# Side-chain swaps in a nanobody against ribosomal protein bS16

The site on small ribosomal subunit protein bS16 from Bdellovibrio bacteriovorus posed a problem of mixed chemistry. Its strands, helices and loops placed greasy side chains beside acidic and basic ones, and covering such a surface means displacing water from charged groups as well as nonpolar ones.

Target sequence: MAVVIRLARMGAKHEPKYRVTVADSRRYVTGKFLDILGTYIPSPKGNDKKIELDLAKVEEWIKKGAQPTDRVKHVIKLAQAK

Starting nanobody (VHH): QVQLQESGGGLVQPGGSLRLSCAASGFSSSNYVMYWVRQAPGEGREWVSVINSDGDITYYADSVKGRFTIARDNVKNTLYLLMDSLKSDDTAVYYCAARPVSIRDFRSKTHWGQGTQVTVSS

Modelled complex:
Amino acid sequence: MAVVIRLARMGAKHEPKYRVTVADSRRYVTGKFLDILGTYIPSPKGNDKKIELDLAKVEEWIKKGAQPTDRVKHVIKLAQAK
Amino acid sequence: QVQLQESGGGLVQPGGSLRLSCAASGFSSSNYVMYWVRQAPGEGREWVSVINSDGDITYYADSVKGRFTIARDNVKNTLYLLMDSLKSDDTAVYYCAARPVSIRDFRSKTHWGQGTQVTVSS
Repeated sequence: MAVVIRLARMGAKHEPKYRVTVADSRRYVTGKFLDILGTYIPSPKGNDKKIELDLAKVEEWIKKGAQPTDRVKHVIKLAQAK
Repeated sequence: QVQLQESGGGLVQPGGSLRLSCAASGFSSSNYVMYWVRQAPGEGREWVSVINSDGDITYYADSVKGRFTIARDNVKNTLYLLMDSLKSDDTAVYYCAARPVSIRDFRSKTHWGQGTQVTVSS
């Protein structure tokens, strides 16, 4: 099984919000997932946080062979820069 | 509120089989990812297997692939681990854990059971 960490869209059509999910790479992005590790809102409004990410859990999944997408790598980098 | 109780552990010979159960209460299991995690004496915790909320996506550690099967019954709120071809290296306390998959609650504390001892010895 190829396990990936990827962004899954969850916001309204004109308000992009993403879940950071652990999934099987063979499943559709909008399909089922194994775990949810956080959220990413590129253009946050009001009290929304741009990034909420369980970095410890992300690291654990990567150690077990999960492959983050390029977009998730960027989100991880932003979360660590805080 | 959320409670997890493992059962089914015991002493077994190498090559034998065991079936662990984890009874969950205080939540609808359909909103949780569930884990089996083990801890051998003097070692850290090792994720053994994970199953998504619907029960159709599973993950197994390389050390147990092909030997262990995780399953869940969301009607009975019960998680299972079928362990076959047991080896002495499988000796550990096995814990059931549940983590919410909601974006509202993913930061919530992971719930843990008390553990059940599995001993593989000739």

All structures and outcomes here were computed predictions, and none was confirmed by experiment. Residues were numbered sequentially along each chain, without an antibody numbering scheme. A script made each variant from the best design so far, called the reference, and swaps were carried forward only where stated.

## V33→K

The calculation strongly disfavored V33→K in CDR1. The valine had only grazed target L34 and D35, and the lysine variant could not be placed reliably on the target. Lysine might have paired with that aspartate, but its long, charged side chain may have fitted poorly beside the leucine.

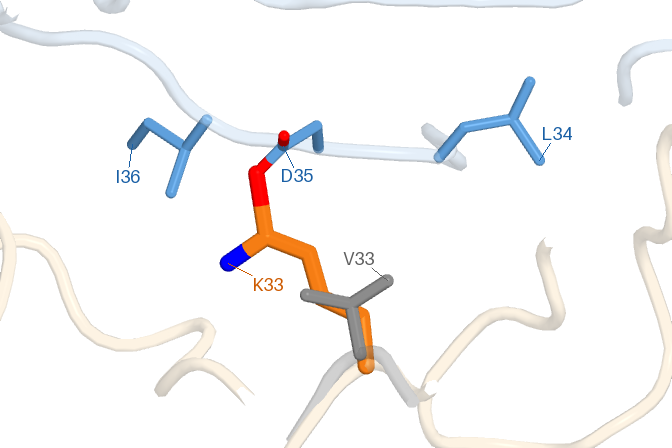
V33→K beside target L34, D35 and I36, with the old side chain in gray, the new one in orange and target residues in blue. Throughout, dashed lines are the polar contacts of just the one model drawn; some don't hold up in repeat predictions, and the text doesn't count them.

## Y59→N

Y59→N in CDR2 was predicted to destabilize the complex severely. The tyrosine had rested against target W61 and K64, and no dependable binding mode remained without it. A small amide probably could not replace the ring's broad contact with a tryptophan and a lysine's hydrocarbon stem.

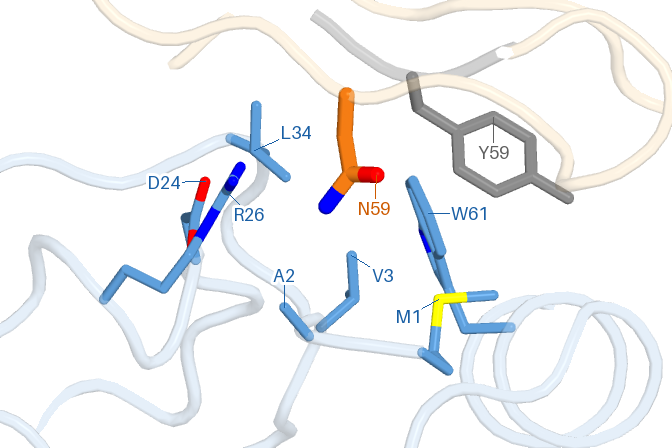
Y59→N with nearby target residues, including V3, L34 and W61.

## I57→Y

The CDR2 variant I57→Y underperformed in silico. Isoleucine had lain against target R27, K32, F33 and L34, whereas tyrosine left the docking uncertain. A compact aliphatic group may have suited this patch better than a flat ring.

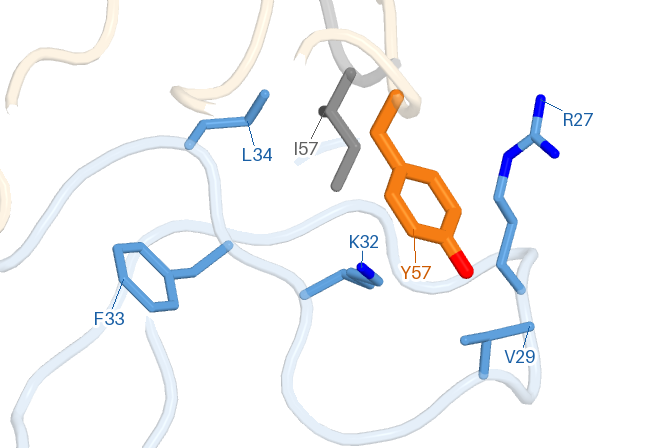
I57→Y among target R27, V29, K32, F33 and L34.

## V50→M

V50→M in CDR2 was heavily disfavored by the calculation. Valine had packed against target L34 and W61, and the variant had no convincing placement. Since methionine is also nonpolar, its extra length and flexibility were the likelier problems.

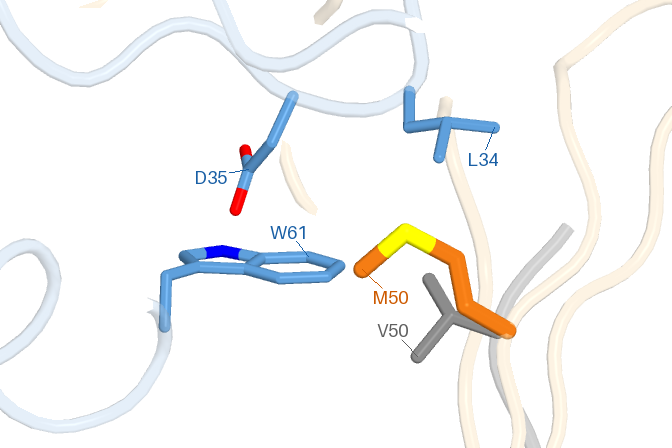
V50→M near target L34, D35 and W61.

## R99→D

A large destabilization was predicted for R99→D in CDR3. Arginine had formed salt bridges with target D35 and D54 and a hydrogen bond to the target's I36 backbone, while lying against the similarly charged K57. Aspartate gave no reliable complex, plausibly because it brought a short, negative side chain toward two acids.

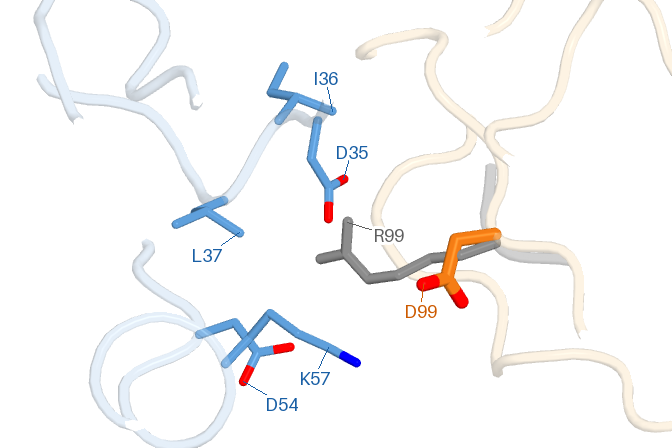
R99→D laid onto the reference pose, with target D35, I36, D54 and K57.

## V33→Y

With V33→Y, the nanobody underperformed badly in silico. Valine's light touch on target L34 and D35 gave way to an unresolved binding mode. The sparse contact apparently did not mean there was room for an aromatic ring.

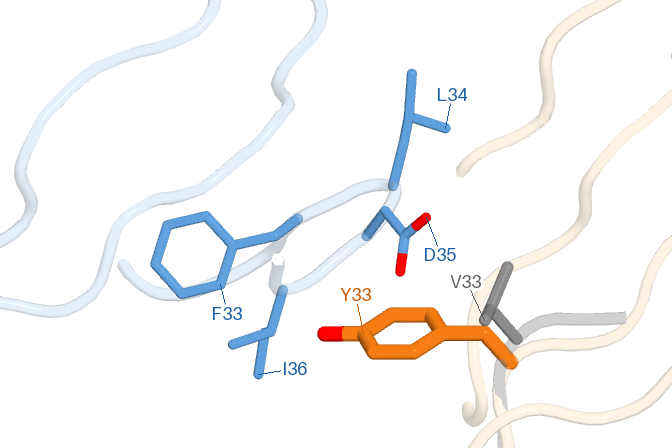
V33→Y alongside target F33, L34, D35 and I36.

## R99→K

R99→K was predicted to destabilize the complex greatly. Lysine kept the positive charge, yet the variant found no trustworthy pose. Arginine's longer reach and flat array of hydrogen-bond donors were probably needed to engage target D35, D54 and the I36 backbone together.

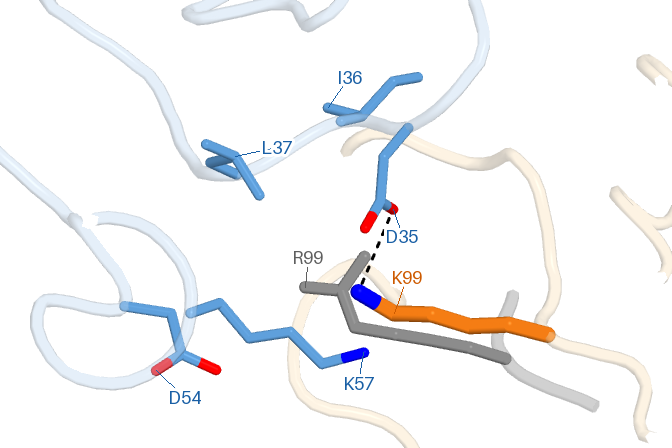
R99→K with target D35, I36, L37, D54 and K57.

## R99→M and I103→F

The CDR3 pair R99→M and I103→F was strongly disfavored by the calculation. Methionine could not make arginine's salt bridges, and phenylalanine enlarged a residue that had touched target M10, R19 and T39. The complex was not confidently modelled. Losing arginine may have been enough, so the effect of phenylalanine remained unknown.

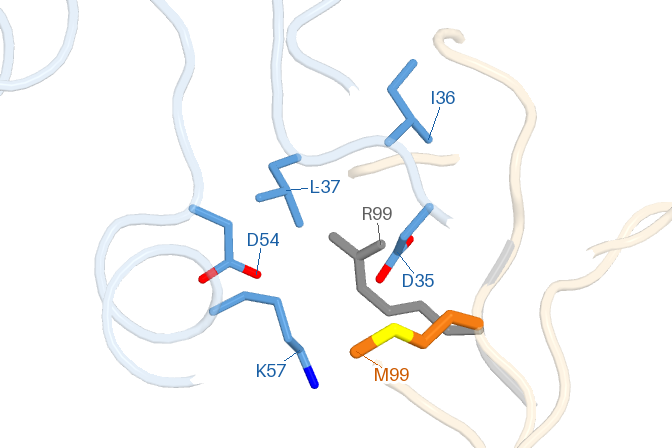
R99→M superimposed on the reference pose, near target D35, I36, D54 and K57.

## S53→K

S53→K in CDR2 outperformed the reference in silico and was carried forward. Neither serine nor lysine held a steady contact with the target, and binder I57 lost its packing against target R27. The contacts did not explain the gain.

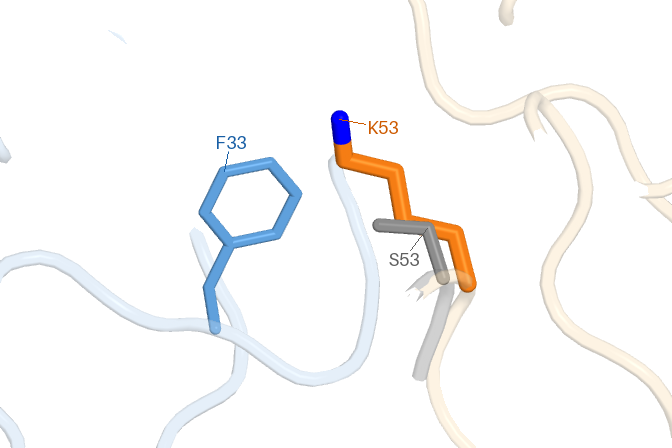
S53→K with target F33.

## R99→K and F106→Y

Together, R99→K and F106→Y in CDR3 were predicted to destabilize the complex sharply. Phenylalanine had covered target L37, G38, E52, L53 and D54, and the variant could not be docked with confidence. An added hydroxyl might have been costly to bury, but R99→K had already fared badly alone and could account for the result.

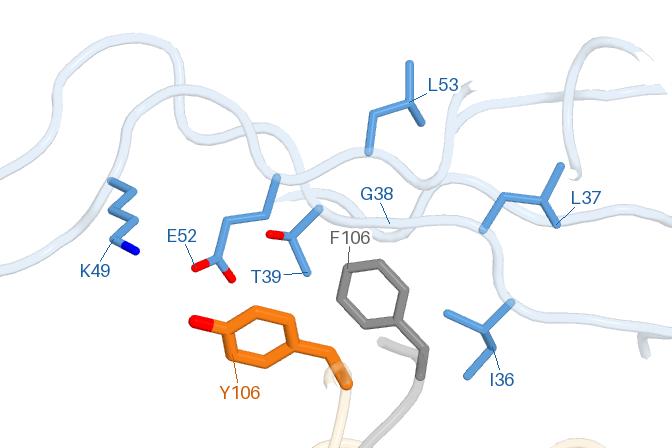
F106→Y laid onto the reference pose, with target L37, G38, E52 and L53.

## V50→F and V101→Y

The variant combining V50→F and V101→Y underperformed by a wide margin in silico. Binder V50 had sat against target L34 and W61, while V101 in CDR3 had skimmed the target from F33 to I36. No credible pose emerged. Crowding by either new ring was plausible, though their effects could not be separated.

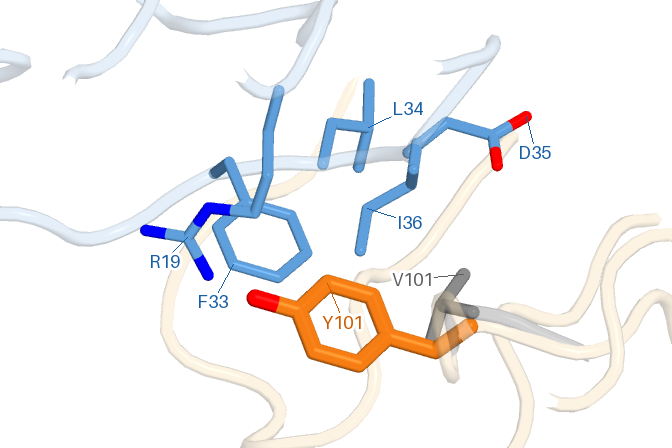
V101→Y overlaid on the reference pose, beside target R19 and F33 through I36.

## V33→L and S108→A

The calculation favored V33→L with S108→A, and both swaps joined K53 in the reference. Leucine packed against target L34 and D35, which valine had scarcely reached. In CDR3, A108 made a backbone hydrogen bond to target K57, where serine had held no steady contact.

Elsewhere, binder I57 regained target R27, binder Y59 reached target V3, and binder R99 came close to the like charge of target K57. Binder Y35 lost its hydrogen bond to target D35, and framework W47 lost its packing with target K57 and E60. Leucine may have added reach without lysine's charge or tyrosine's bulk, but neither swap was tested alone.

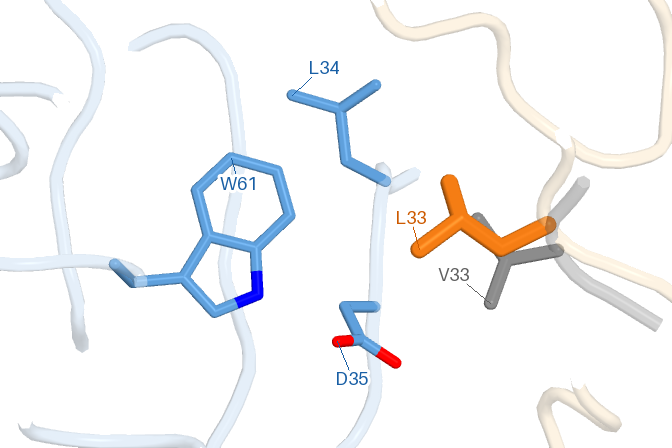
V33→L near target L34, D35 and W61.

## I51→F and I103→V

I51→F in CDR2 with I103→V in CDR3 was predicted to destabilize the complex substantially. Binder I51 had only brushed target L34, while I103 had rested on target R19 and T39. The variant's placement was uncertain. The ring might have disturbed the nanobody's own packing, or the shorter valine might have lost reach.

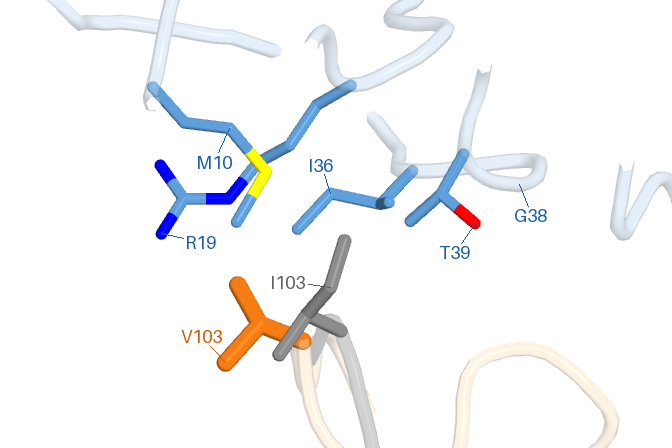
I103→V among target M10, R19, I36, G38 and T39.

## L33→R and F106→V

The calculation heavily disfavored L33→R combined with F106→V. Leucine had contacted target L34 and D35. Phenylalanine had spanned target I36 to G38 and E52 to D54, with a backbone hydrogen bond to target K57. No reliable pose remained, perhaps because of the new charge in CDR1, the lost aromatic surface in CDR3, or both.

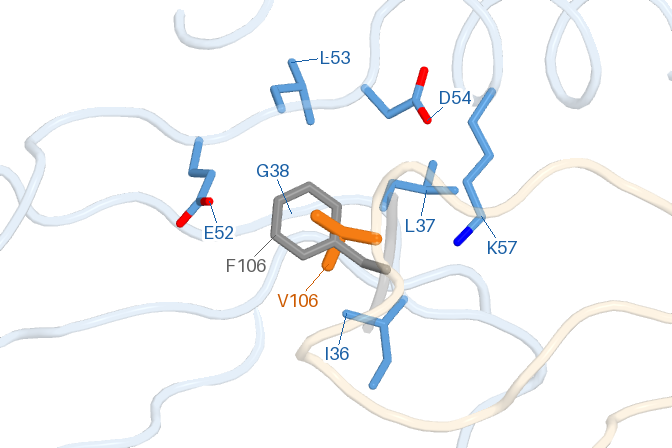
F106→V with target I36 through G38, E52 through D54, and K57.

## I57→Y on the updated reference

Applied to the reference carrying L33, K53 and A108, I57→Y underperformed severely in silico. Isoleucine's contacts with target R27, K32, F33 and L34 again gave way to uncertain docking. The swaps elsewhere had evidently not made tyrosine acceptable here.

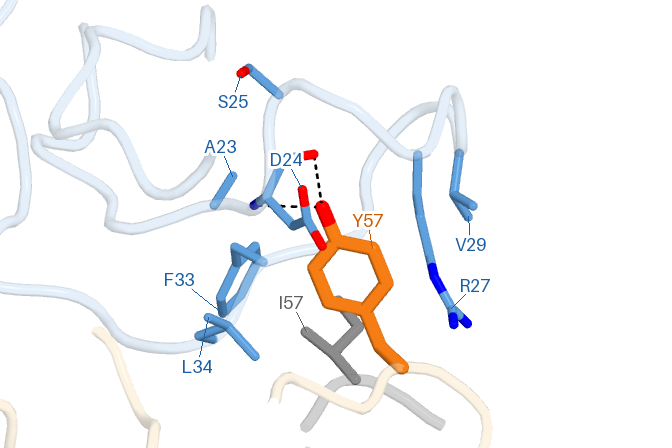
I57→Y with target residues including D24, R27, F33 and L34.

## V101→I

V101→I in CDR3 was strongly disfavored by the calculation. In this reference, valine packed against target F33, D35 and I36; isoleucine kept F33 and I36 but lost D35. The penalty was large for one added carbon and suggested a tight fit, although the modest change in contacts did not fully explain it.

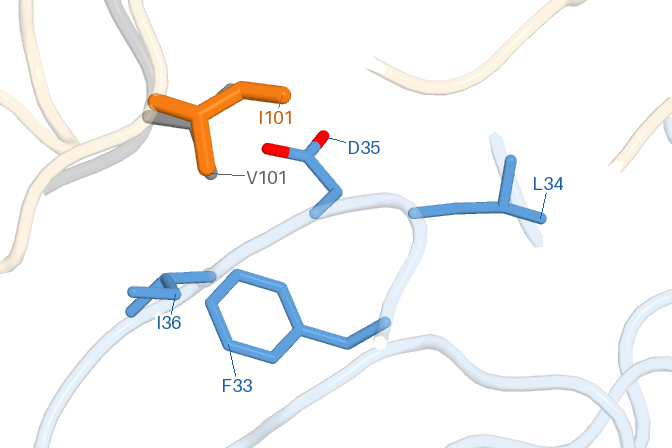
V101→I beside target F33, L34, D35 and I36.

## T110→P

T110→P in CDR3 was predicted to stabilize the complex and entered the reference. Neither residue made steady contact with the target, and binder D54 lost its salt bridge to target K32, so the contacts did not account for the gain. Proline restricts the backbone and may have helped hold CDR3 in a suitable shape.

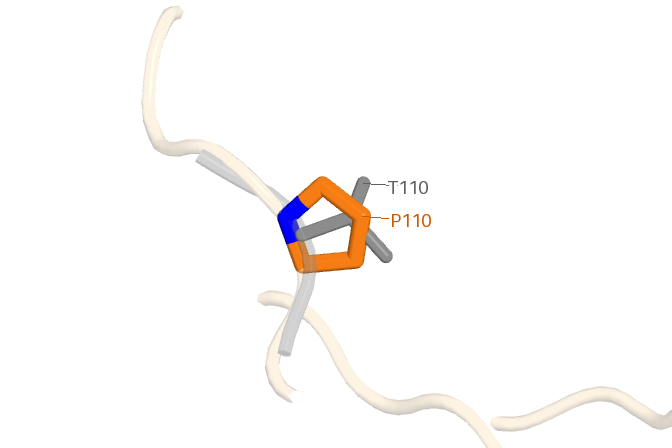
T110→P, with no target residue close enough to be drawn.

## I57→W

The I57→W variant underperformed in silico. Tryptophan kept isoleucine's contacts with target K32 and F33, lost L34, and reached A23, D24 and R27. Binder W47 gained target M1, while binder Y59 exchanged target W61 for packing on L34 and a hydrogen bond to D24.

The hydrogen bond from binder N52 to the target F33 backbone disappeared, as did the backbone hydrogen bond between binder D56 and target R27. As may have happened with tyrosine, the ring seemed to disturb the fit of CDR2, here at a cost that the new contacts did not repay.

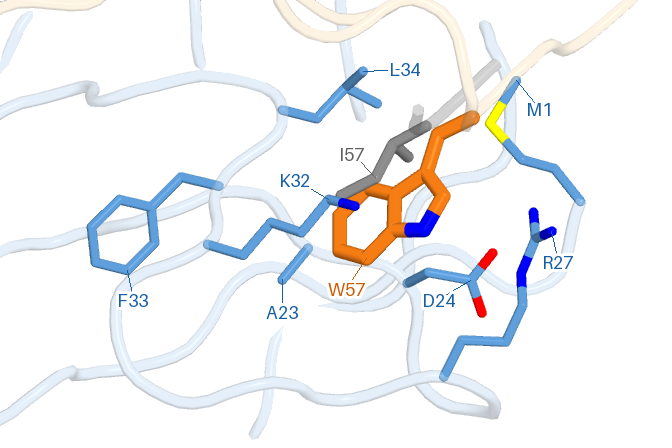
I57→W with target A23, D24, R27, K32, F33 and L34.

## The design with V33→L, S53→K, S108→A and T110→P

The best design overall carried these four swaps. It far outperformed the starting nanobody in silico, and its interface was predicted with confidence.

Final sequence: QVQLQESGGGLVQPGGSLRLSCAASGFSSSNYLMYWVRQAPGEGREWVSVINKDGDITYYADSVKGRFTIARDNVKNTLYLLMDSLKSDDTAVYYCAARPVSIRDFRAKPHWGQGTQVTVSS

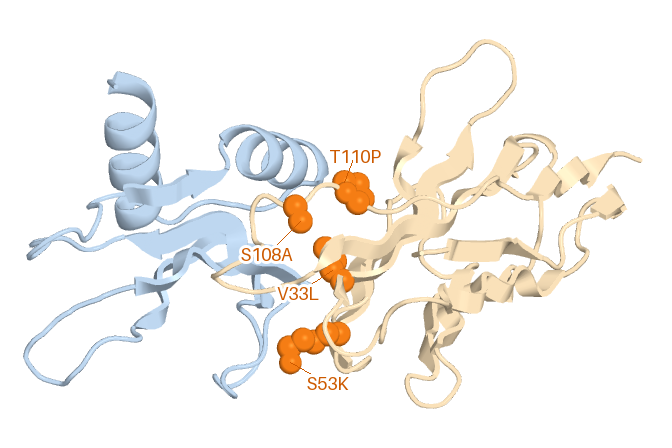
The whole final complex, with the target in pale blue, the binder in pale orange and the side chains that differ from the start as orange spheres.

## What this target wanted from a binder

In CDR3, the predictions favored arginine at 99, paired with target D35; even lysine was no substitute. Around it they favored nonpolar packing: a small V101 on target F33, D35 and I36, I103 toward target M10, R19 and T39, and an aromatic F106 across the target strands bearing L37 and E52. Positions 103 and 106 were changed only in pairs, so their requirements were less certain. Binder F106 and A108 also made backbone hydrogen bonds to target K57.

In CDR2, the predictions favored compact aliphatic residues, with V50 against target W61 and I57 against target K32 to L34, plus tyrosine at 59 beside target W61 and K64. Binder N52 and D56, never varied, supplied a hydrogen bond to the target F33 backbone and a salt bridge to target K32. Leucine at binder position 33 was favored together with A108, and K53 and P110 each helped without steady target contact.

The calculations argued against replacing R99, shrinking Y59 to asparagine, enlarging V50 or V101, and placing lysine or tyrosine at 33 or a large aromatic ring at 57. Overall, they favored preserving the closely fitted side chains and changing positions that had little or no contact with the target, though only some of those changes paid off.